# Mutating a nanobody against the chaperone IbpA

The target was IbpA, an HSP20 family molecular chaperone from Candidatus Competibacteraceae.

Target sequence: MGKNMWVDAGGAGFGPANFAEGAIKPQVDIINADGALIVQVELPGVSEQDIRLSVHQGVLTVAGDKHPHNREEWKREYYVAERAFGAFRRSINLPAGLDEDNAEADFADGVLTVRFPRIGIETLPGKPIPIRPR

Starting nanobody, numbered sequentially: QVQLVESGGGSVQAGGSLRLSCAASGSTSGIEIMGWYRQAPGKQRELVAAIEGDGPLGYADFVKGRFTISRDNAKNTVYLQMNSLKPEDTAVYYCKAEKLLRSRVRLLREYWGQGTQVTVSS

Predicted structure:
């Protein structure tokens, strides 16, 4: 808990109680597709401008803050408050052979997609794409 | 690729001055932020100063007006003028560059120099 206000009011329960350290742990898929490595990161309810994205020596860092979108959130009385808010940070180790200078990122539907082209591979022969269980 | 080469480190008496330089070469188009970090033995690397464009972004609290960061965009070189040096300024000083890649979502590529030693004796 980064703040004890709810404990003082009778314990954990209602209100924006999920500002605690580590409350947001973005889920990640790493995908090999068509001469590229694709990293997908779930960031539901995060504004694109609040994402800080960088790559350094084979490490992709996804950091930022998830804020309530209503600036008057403090005026609200909650019956249930399960949404998590606050800072997030995820560092992802990348395999060798990626063209980090030409990486591209897009954000849509709460999913951040970062594409790393592979060095020296423009087209892969008809390689089967692994089927991933859900 | 971007390569960063630091220079200007050395030994100096307390109260003295040094000017660090960091020259960027290679694919330097898109470098938006450059800065200096330092690391003393047994301590974590910490920000000293950063600059974006022609203006300083900021200085660490321990600088207290003693250091000035500047940039020569024509040479892709950033400088750190260090005045009134104290023994506690002894550290390896690292240059960092942040290059903005062509991407819909803001994506930065970080580059680091190998560092230059600054030693301040009492």
């Amino acid at each position: 808990m980064g703040k004890n206000m709810w404990v003082d009011a009778g314990g954990a329960g209602f209100g924006p109680a999920n500002f605690a350290e580590g409350a947001i742990k973005p889920q990640v898929d790493i995908i090999n597709a068509d001469g590229a490595l694709i990293v997908q990161v779930e960031l539901p309810g995060v504004s694109e401008q609040d994402i800080r994205l960088s790559v350094h020596q084979g490490v992709l860092t996804v950091a930022g803050d998830k804020h309530p979108h209503n600036r008057e959130e403090w005026k609200r009385e909650y019956y249930v408050a399960e949404r998590a808010f606050g800072a997030f940070r995820r560092s992802i180790n990348l395999p060798a052979g990626l063209d980090e200078d030409n990486a591209e990122a897009d954000f849509a539907d709460g999913v951040l997609t970062v594409r790393f082209p592979r060095i020296g591979i423009e087209t892969l022969p008809g390689k089967p794409i692994p089927i991933r269980p859900r | 690729q971007v390569q960063l080469v630091e220079s200007g480190g050395g030994s100096v008496q307390a109260g003295g001055s040094l000017r660090l330089s960091c020259a960027a070469s290679g694919s330097t188009s898109g470098i938006e932020i450059m800065g200096w970090y330092r690391q003393a033995p047994g301590k974590q690397r910490e920000l000293v100063a950063a600059i974006e464009g022609d203006g300083p972004l900021g200085y660490a609290d321990f600088v207290k007006g003693r250091f000035t960061i500047s940039r020569d965009n024509a040479k892709n070189t950033v400088y750190l003028q260090m005045n009134s040096l104290k023994p506690e300024d002894t550290a390896v000083y690292y240059c960092k560059a942040e290059k903005l890649l062509r991407s819909r979502v803001r994506l930065l590529r970080e580059y680091w120099g190998q560092g230059t030693q600054v030693t301040v004796s009492s």

Nothing here was made or assayed; all structures and binding effects were computed.

## 1. L107I/L108E/R109A

The first design carried L107I/L108E/R109A in CDR3 and was predicted to bind far more poorly than the parent sequence, the starting nanobody. In the parent, L107 lay against target L53, S54, A103 and E104, the backbone of L108 hydrogen-bonded to target L53 and V55, and R109 formed salt bridges with target E100 and D101. The variant could not be docked reliably. Removing a positive charge and adding a negative one near an acidic loop may have been responsible.

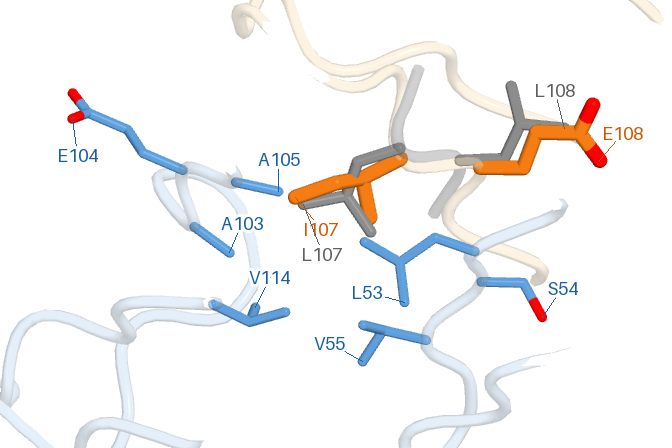
L107I and L108E near target L53, S54 and V55, with old side chains gray, new ones orange and target residues blue. The close-ups each come from a single predicted structure, whose polar contacts are dashed; the discussion ignores those that don't recur across predictions.

## 2. L107F

When the binder took on L107F alone, the result was an improvement in predicted binding. The phenylalanine kept the leucine's contacts and also reached target V55, L60, V114 and F116. The larger ring probably filled a hydrophobic pocket among the target's strands more completely. This design became the parent sequence.

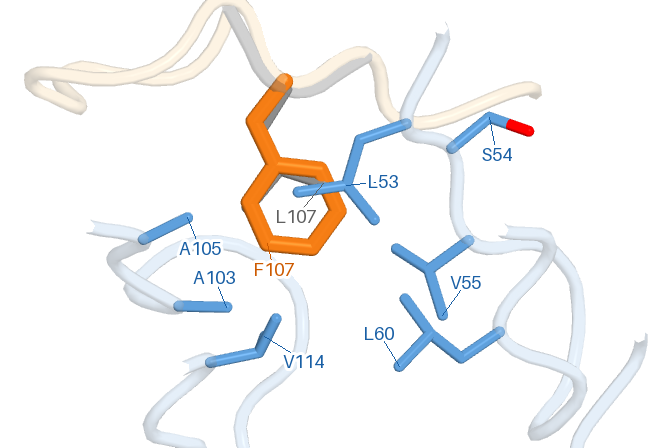
L107F with target L53, V55, L60 and V114.

## 3. R106K/R109Y/Y111W

The R106K/R109Y/Y111W variant's modelled affinity was far lower than the parent's, and its placement was uncertain. Binder R106 had only grazed target L53, but R109 had paired with target E100 and D101, and Y111 had hydrogen-bonded to that same aspartate. Tyrosine lacks arginine's charge and tryptophan lacks tyrosine's hydroxyl, so the hold on the acidic loop plausibly suffered.

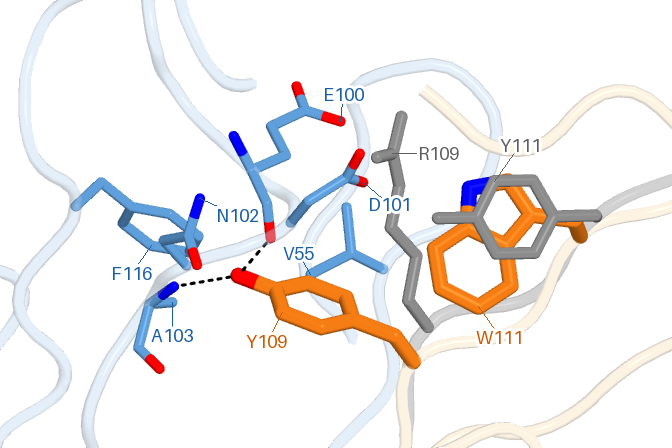
R109Y and Y111W beside target V55, E100 and D101.

## 4. R102Q/L108I/R109K

Computed against the parent sequence, R102Q/L108I/R109K came out favorable for binding. Binder K109 preserved the salt bridges to target E100 and D101, suggesting that either positive side chain could serve. I108 kept the backbone bonds to target L53 and V55 and added packing against S54, while Q102, like the arginine, hardly met the target. No mutation could be credited alone, and all three were carried forward.

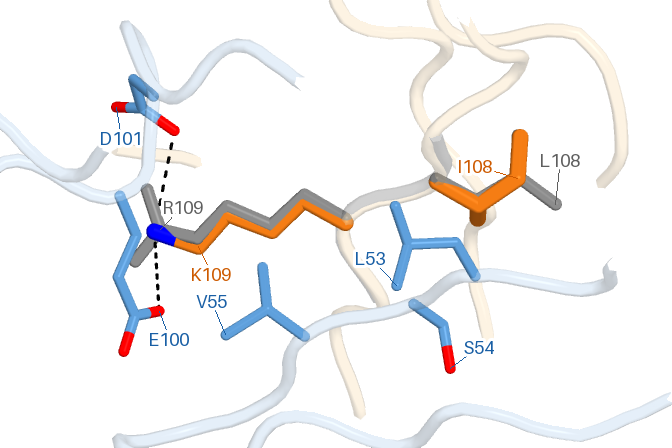
R109K and L108I with target S54, V55, E100 and D101.

## 5. E52A

E52A, in CDR2, was expected to leave affinity about where it was. Neither the glutamate nor the alanine made lasting contact with the target, so the interface had little to gain or lose. The parent sequence was retained.

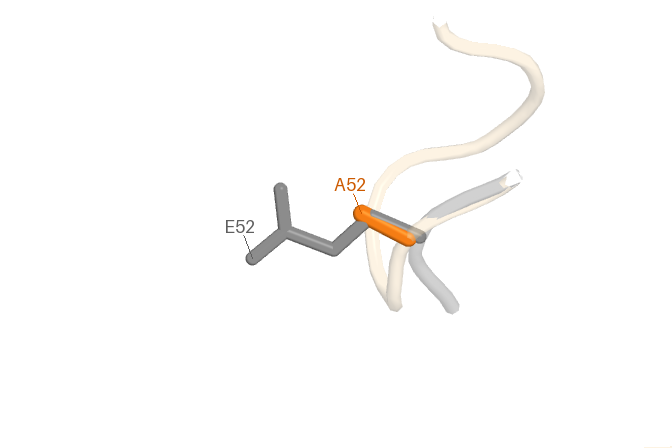
E52A, with no target residue close enough to draw.

## 6. K99D/K109S/Y111F

This design carried K99D/K109S/Y111F and was predicted to fall far behind the parent, with no dependable bound structure. Binder K99 had not engaged the target. However, serine at 109 could not form the salt bridges to target E100 and D101, and phenylalanine at 111 lacked the hydroxyl to bond with D101. Once more, a large loss accompanied removal of that loop's polar partners.

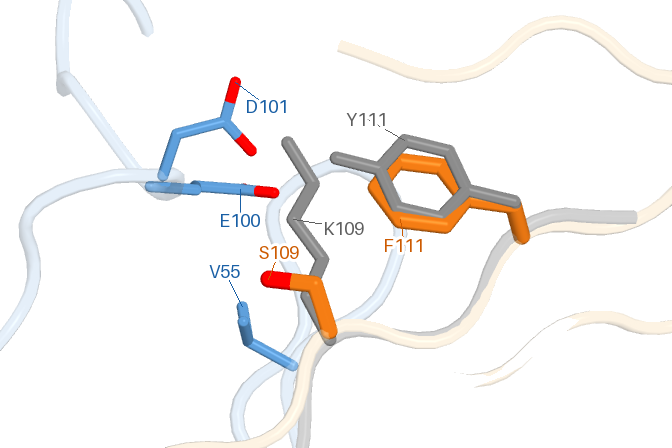
K109S and Y111F, laid onto the earlier design's pose, near target V55, E100 and D101.

## 7. S103V/I108H

Introducing S103V/I108H brought a loss of predicted binding. Valine gave up the hydrogen bond from binder S103 to the backbone of target A105. Histidine kept the backbone bonds at 108 but no longer rested on target S54. Nearby, binder V105 lost its hold on target A105 and met I51, while binder Q102 took up a bond to A105. These gains apparently fell short of compensating, and the parent stood.

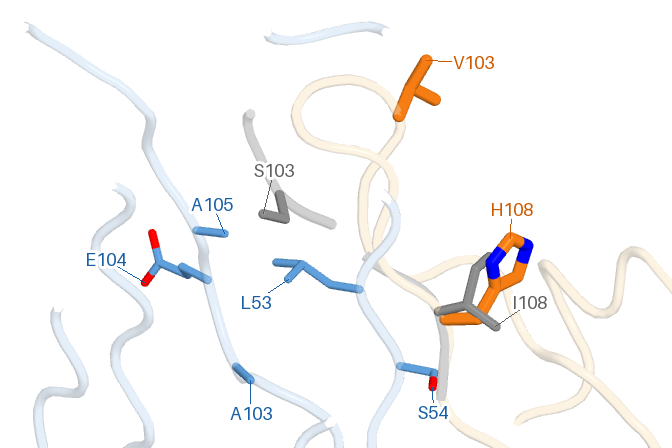
I108H and S103V with target L53, S54, E104 and A105.

## 8. F107G

With F107G, modelled affinity was far lower than the parent's, and the binder found no reliable position. Glycine removed the whole side chain that had nestled among target L53, V55, L60, V114 and F116. As the only mutation, it pointed to binder F107 as an anchor, although added backbone flexibility may also have hurt.

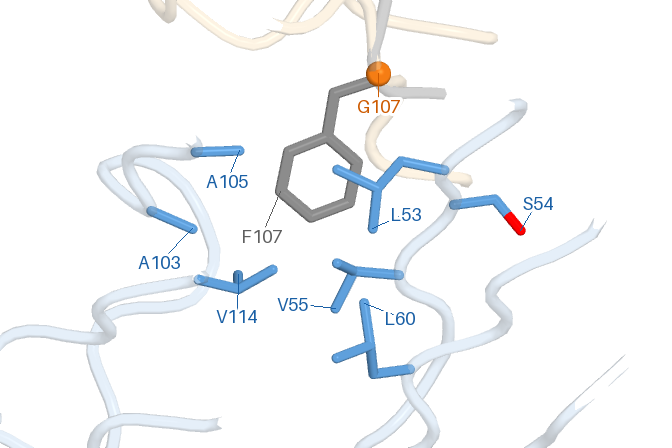
F107G with target L53, V55, L60 and V114.

## 9. R104K/F107M

The calculation for R104K/F107M was unfavorable for binding relative to the parent. Binder residue 104 only brushed the target as either arginine or lysine. Methionine at 107 still touched target L53, A103, E104 and V114, but lost others, including V55, L60 and F116. A slender, flexible chain seemed a poor substitute for the broad ring.

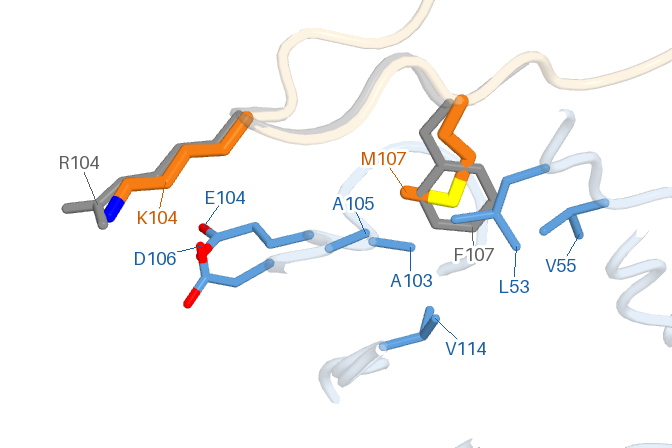
F107M and R104K with target L53, V55, D106 and V114.

## 10. F107I/E110Q

F107I/E110Q was expected to lower affinity. Isoleucine stayed against target L53 and A103 to A105 but did not reach L60, V114 or F116. Binder Q110 kept the glutamate's backbone bond to target V55 and its packing on H56. The binding pose moved, and binder S103 and V105 lost their bonds to target A105, although Q102 gained one. An underfilled pocket was the likelier cause.

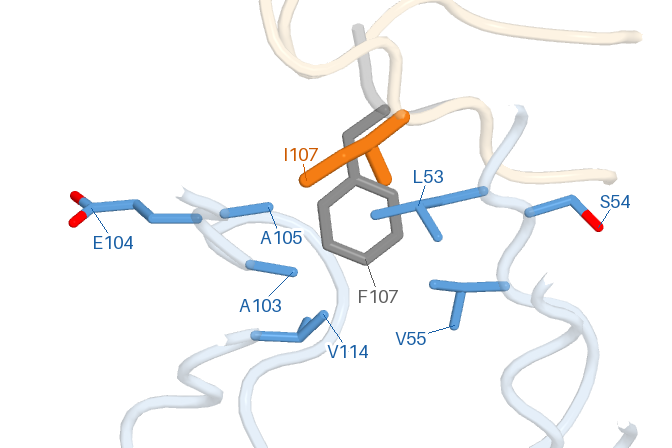
F107I with target L53, V55, A103 and V114.

## 11. L101A/S103I/Y111W

The design bearing L101A/S103I/Y111W was predicted to perform far worse than the parent and gave no trustworthy complex. Binder L101 had leaned on target D101, Y111 had hydrogen-bonded to it, and S103 had bonded to the backbone of target A105. Shrinking the leucine and removing both hydroxyls may have cost too much support at once.

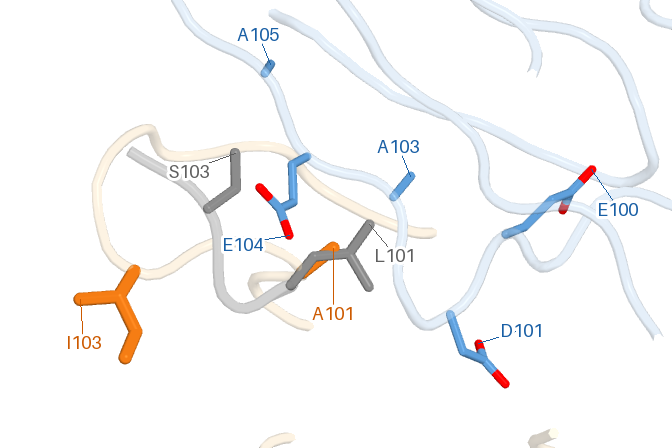
S103I and L101A, laid onto the earlier design's pose, near target D101, E104 and A105.

## 12. G30N/I108V

Giving the binder G30N/I108V improved its predicted binding. Residue 30, in CDR1, stayed clear of the target, and V108 made the same contacts as isoleucine with target L53, S54 and V55. Elsewhere, binder E110 gained a hydrogen bond to target S54 and binder S103 settled against target E104. The benefit may have been indirect, since the mutated residues' own contacts did not explain it. Both mutations entered the parent sequence.

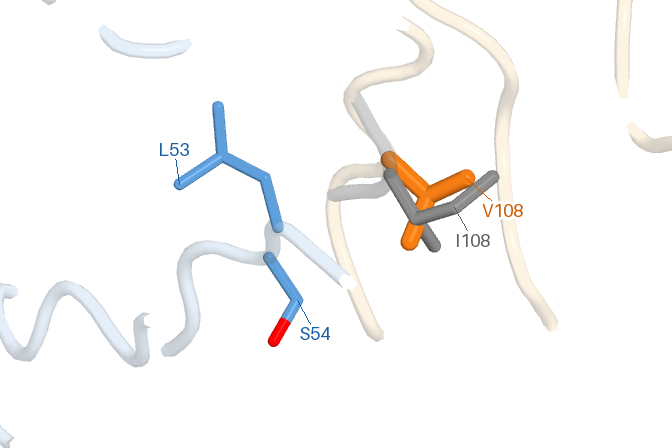
I108V beside target L53 and S54.

## 13. L101Y/F107L/Y111I

The L101Y/F107L/Y111I variant's computed affinity was lower than the parent's. Binder Y101 gained packing on target E100 and A103 and a bond to the backbone of E100. However, leucine at 107 withdrew from target V55, L60, V114 and F116, I111 lost the bond to target D101, and binder K109 packed less extensively. Reversing the favorable mutation of design 2 probably contributed to the loss.

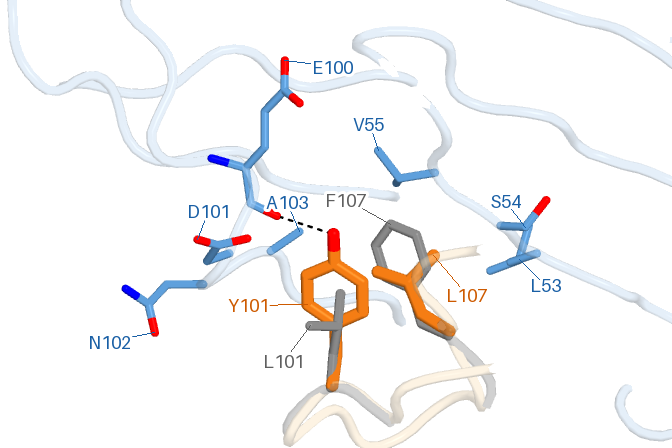
F107L and L101Y with target L53, V55, E100 and D101.

## 14. E110Y

Modelled against the parent, E110Y was negative for binding. Tyrosine still lay on target S54 and H56 and kept the backbone bond to V55, but the glutamate's hydrogen bonds to S54 and H56 disappeared. Binder V105 also lost its backbone bond to target A105. This polar spot appeared to reward hydrogen bonding more than aromatic bulk.

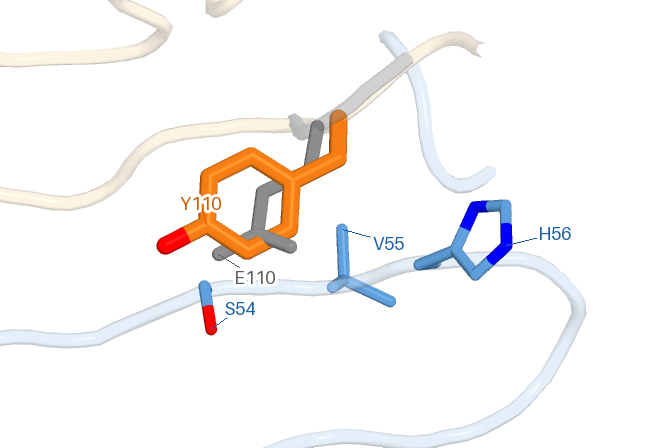
E110Y with target S54, V55 and H56.

## 15. E110Q/Y111G

E110Q/Y111G was expected to weaken binding. Binder Q110 lost the hydrogen bond to target S54, and G111 lost the one to target D101. The nanobody shifted, bringing its I33 and Y37 against target F14, while its S103 and R104 let go of target A105 and D106. The new contacts seemingly did not repay those lost at CDR3.

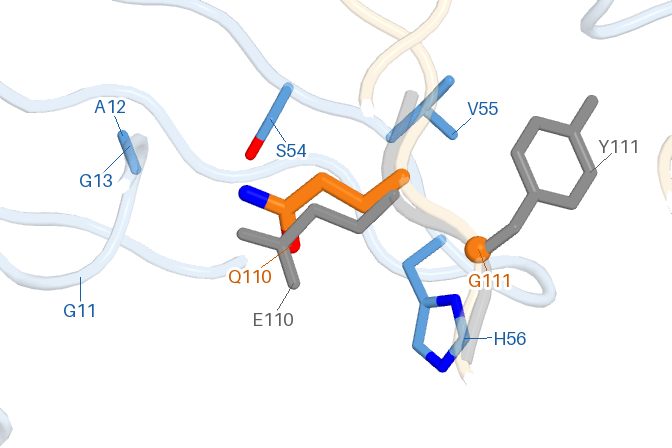
E110Q and Y111G, with the old binder laid onto the new pose, near target G11 to G13 and S54 to H56.

## 16. G58K/S103R/V108Y

This design carried G58K/S103R/V108Y and was predicted to outperform the parent. Binder Y108 kept the backbone bonds to target L53 and V55 and packed against R52 instead of S54, while binder E98 gained a salt bridge to that arginine. K58, in CDR2, made no stable contact. Neither did R103, which gave up the serine's bond to target A105; binder Q102 bonded there instead. Binder R104 and V105 also lost contacts. Engaging target R52, whose flat charged group suits an aromatic neighbor, may have outweighed these losses, but no mutation was tested alone. All three joined the parent sequence.

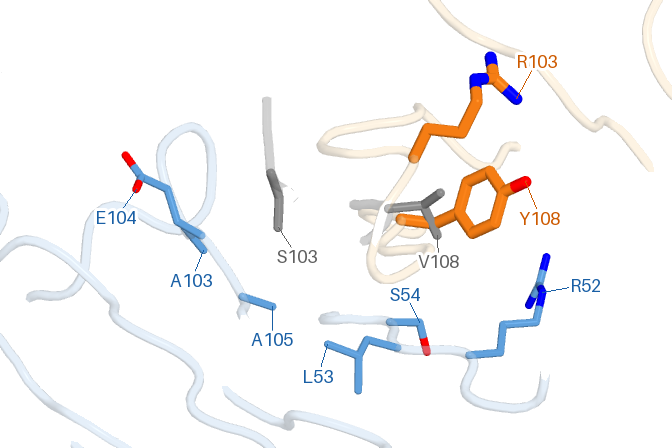
V108Y and S103R with target R52, L53, S54 and A105.

## 17. E98Y/F107E/Y108S

Adding E98Y/F107E/Y108S led to a large loss of predicted binding and left the binder's position unresolved. The mutations removed the charge and the ring with which binder E98 and Y108 had met target R52. They also put a carboxylate where binder F107 had filled the hydrophobic pocket, which would probably be costly by itself.

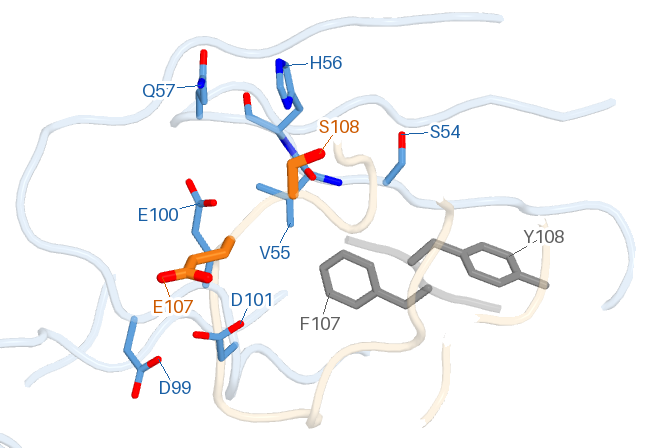
F107E and Y108S, laid onto the earlier design's pose, near target S54 to Q57 and D99 to D101.

## 18. L101K/Y108M/Y111R

For L101K/Y108M/Y111R, computed affinity was far below the parent's, and no convincing complex emerged. Binder Y108 had rested on target R52 and L101 on target D101, which Y111 by then only skimmed. Losing that packing may have mattered, though the contacts left the size of the drop unexplained. Extra positive charge near the acidic loop was evidently not enough.

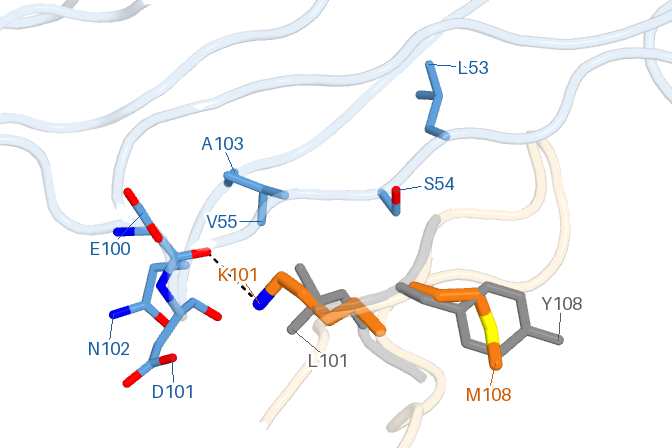
Y108M and L101K with target L53, V55, E100 and D101.

## The resulting nanobody

Design 16 was the best overall, with a confidently modelled interface and far better predicted binding than the starting nanobody. It carried G30N/G58K/R102Q/S103R/L107F/L108Y/R109K.

Final sequence: QVQLVESGGGSVQAGGSLRLSCAASGSTSNIEIMGWYRQAPGKQRELVAAIEGDGPLKYADFVKGRFTISRDNAKNTVYLQMNSLKPEDTAVYYCKAEKLLQRRVRFYKEYWGQGTQVTVSS

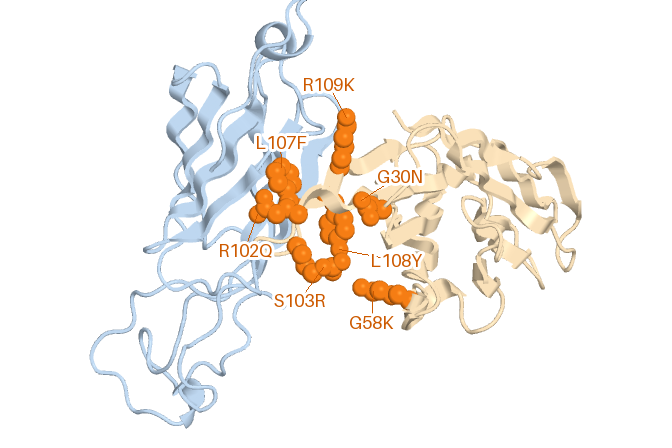
The final complex, with the target pale blue, the binder pale orange and side chains that differ from the start as orange spheres.

## What this target wants from a binder

The predictions favored a CDR3 running along the target strand from R52 to H56, secured by backbone hydrogen bonds from binder positions 106, 108 and 110. The clearest side-chain preference was phenylalanine at binder 107, filling the pocket of target L53, V55, L60, V114 and F116. Binder V105 added packing beside it, and framework W112 rested on target H56, though neither was varied.

Around this anchor, the models favored lysine or arginine at binder 109, facing target E100 and D101, and glutamate at 110, bonding to target S54. Position 108 accepted leucine, isoleucine, valine or tyrosine, with tyrosine joining binder E98 at target R52. The hydroxyl of binder S103 was dispensable in the best design, where Q102 bonded to target A105.

The predictions argued against smaller or charged residues at binder 107, an uncharged residue at 109 and tyrosine at 110. Every design that replaced binder L101 or Y111 also fared worse, but always alongside other mutations, so keeping those residues was the cautious choice rather than a demonstrated requirement.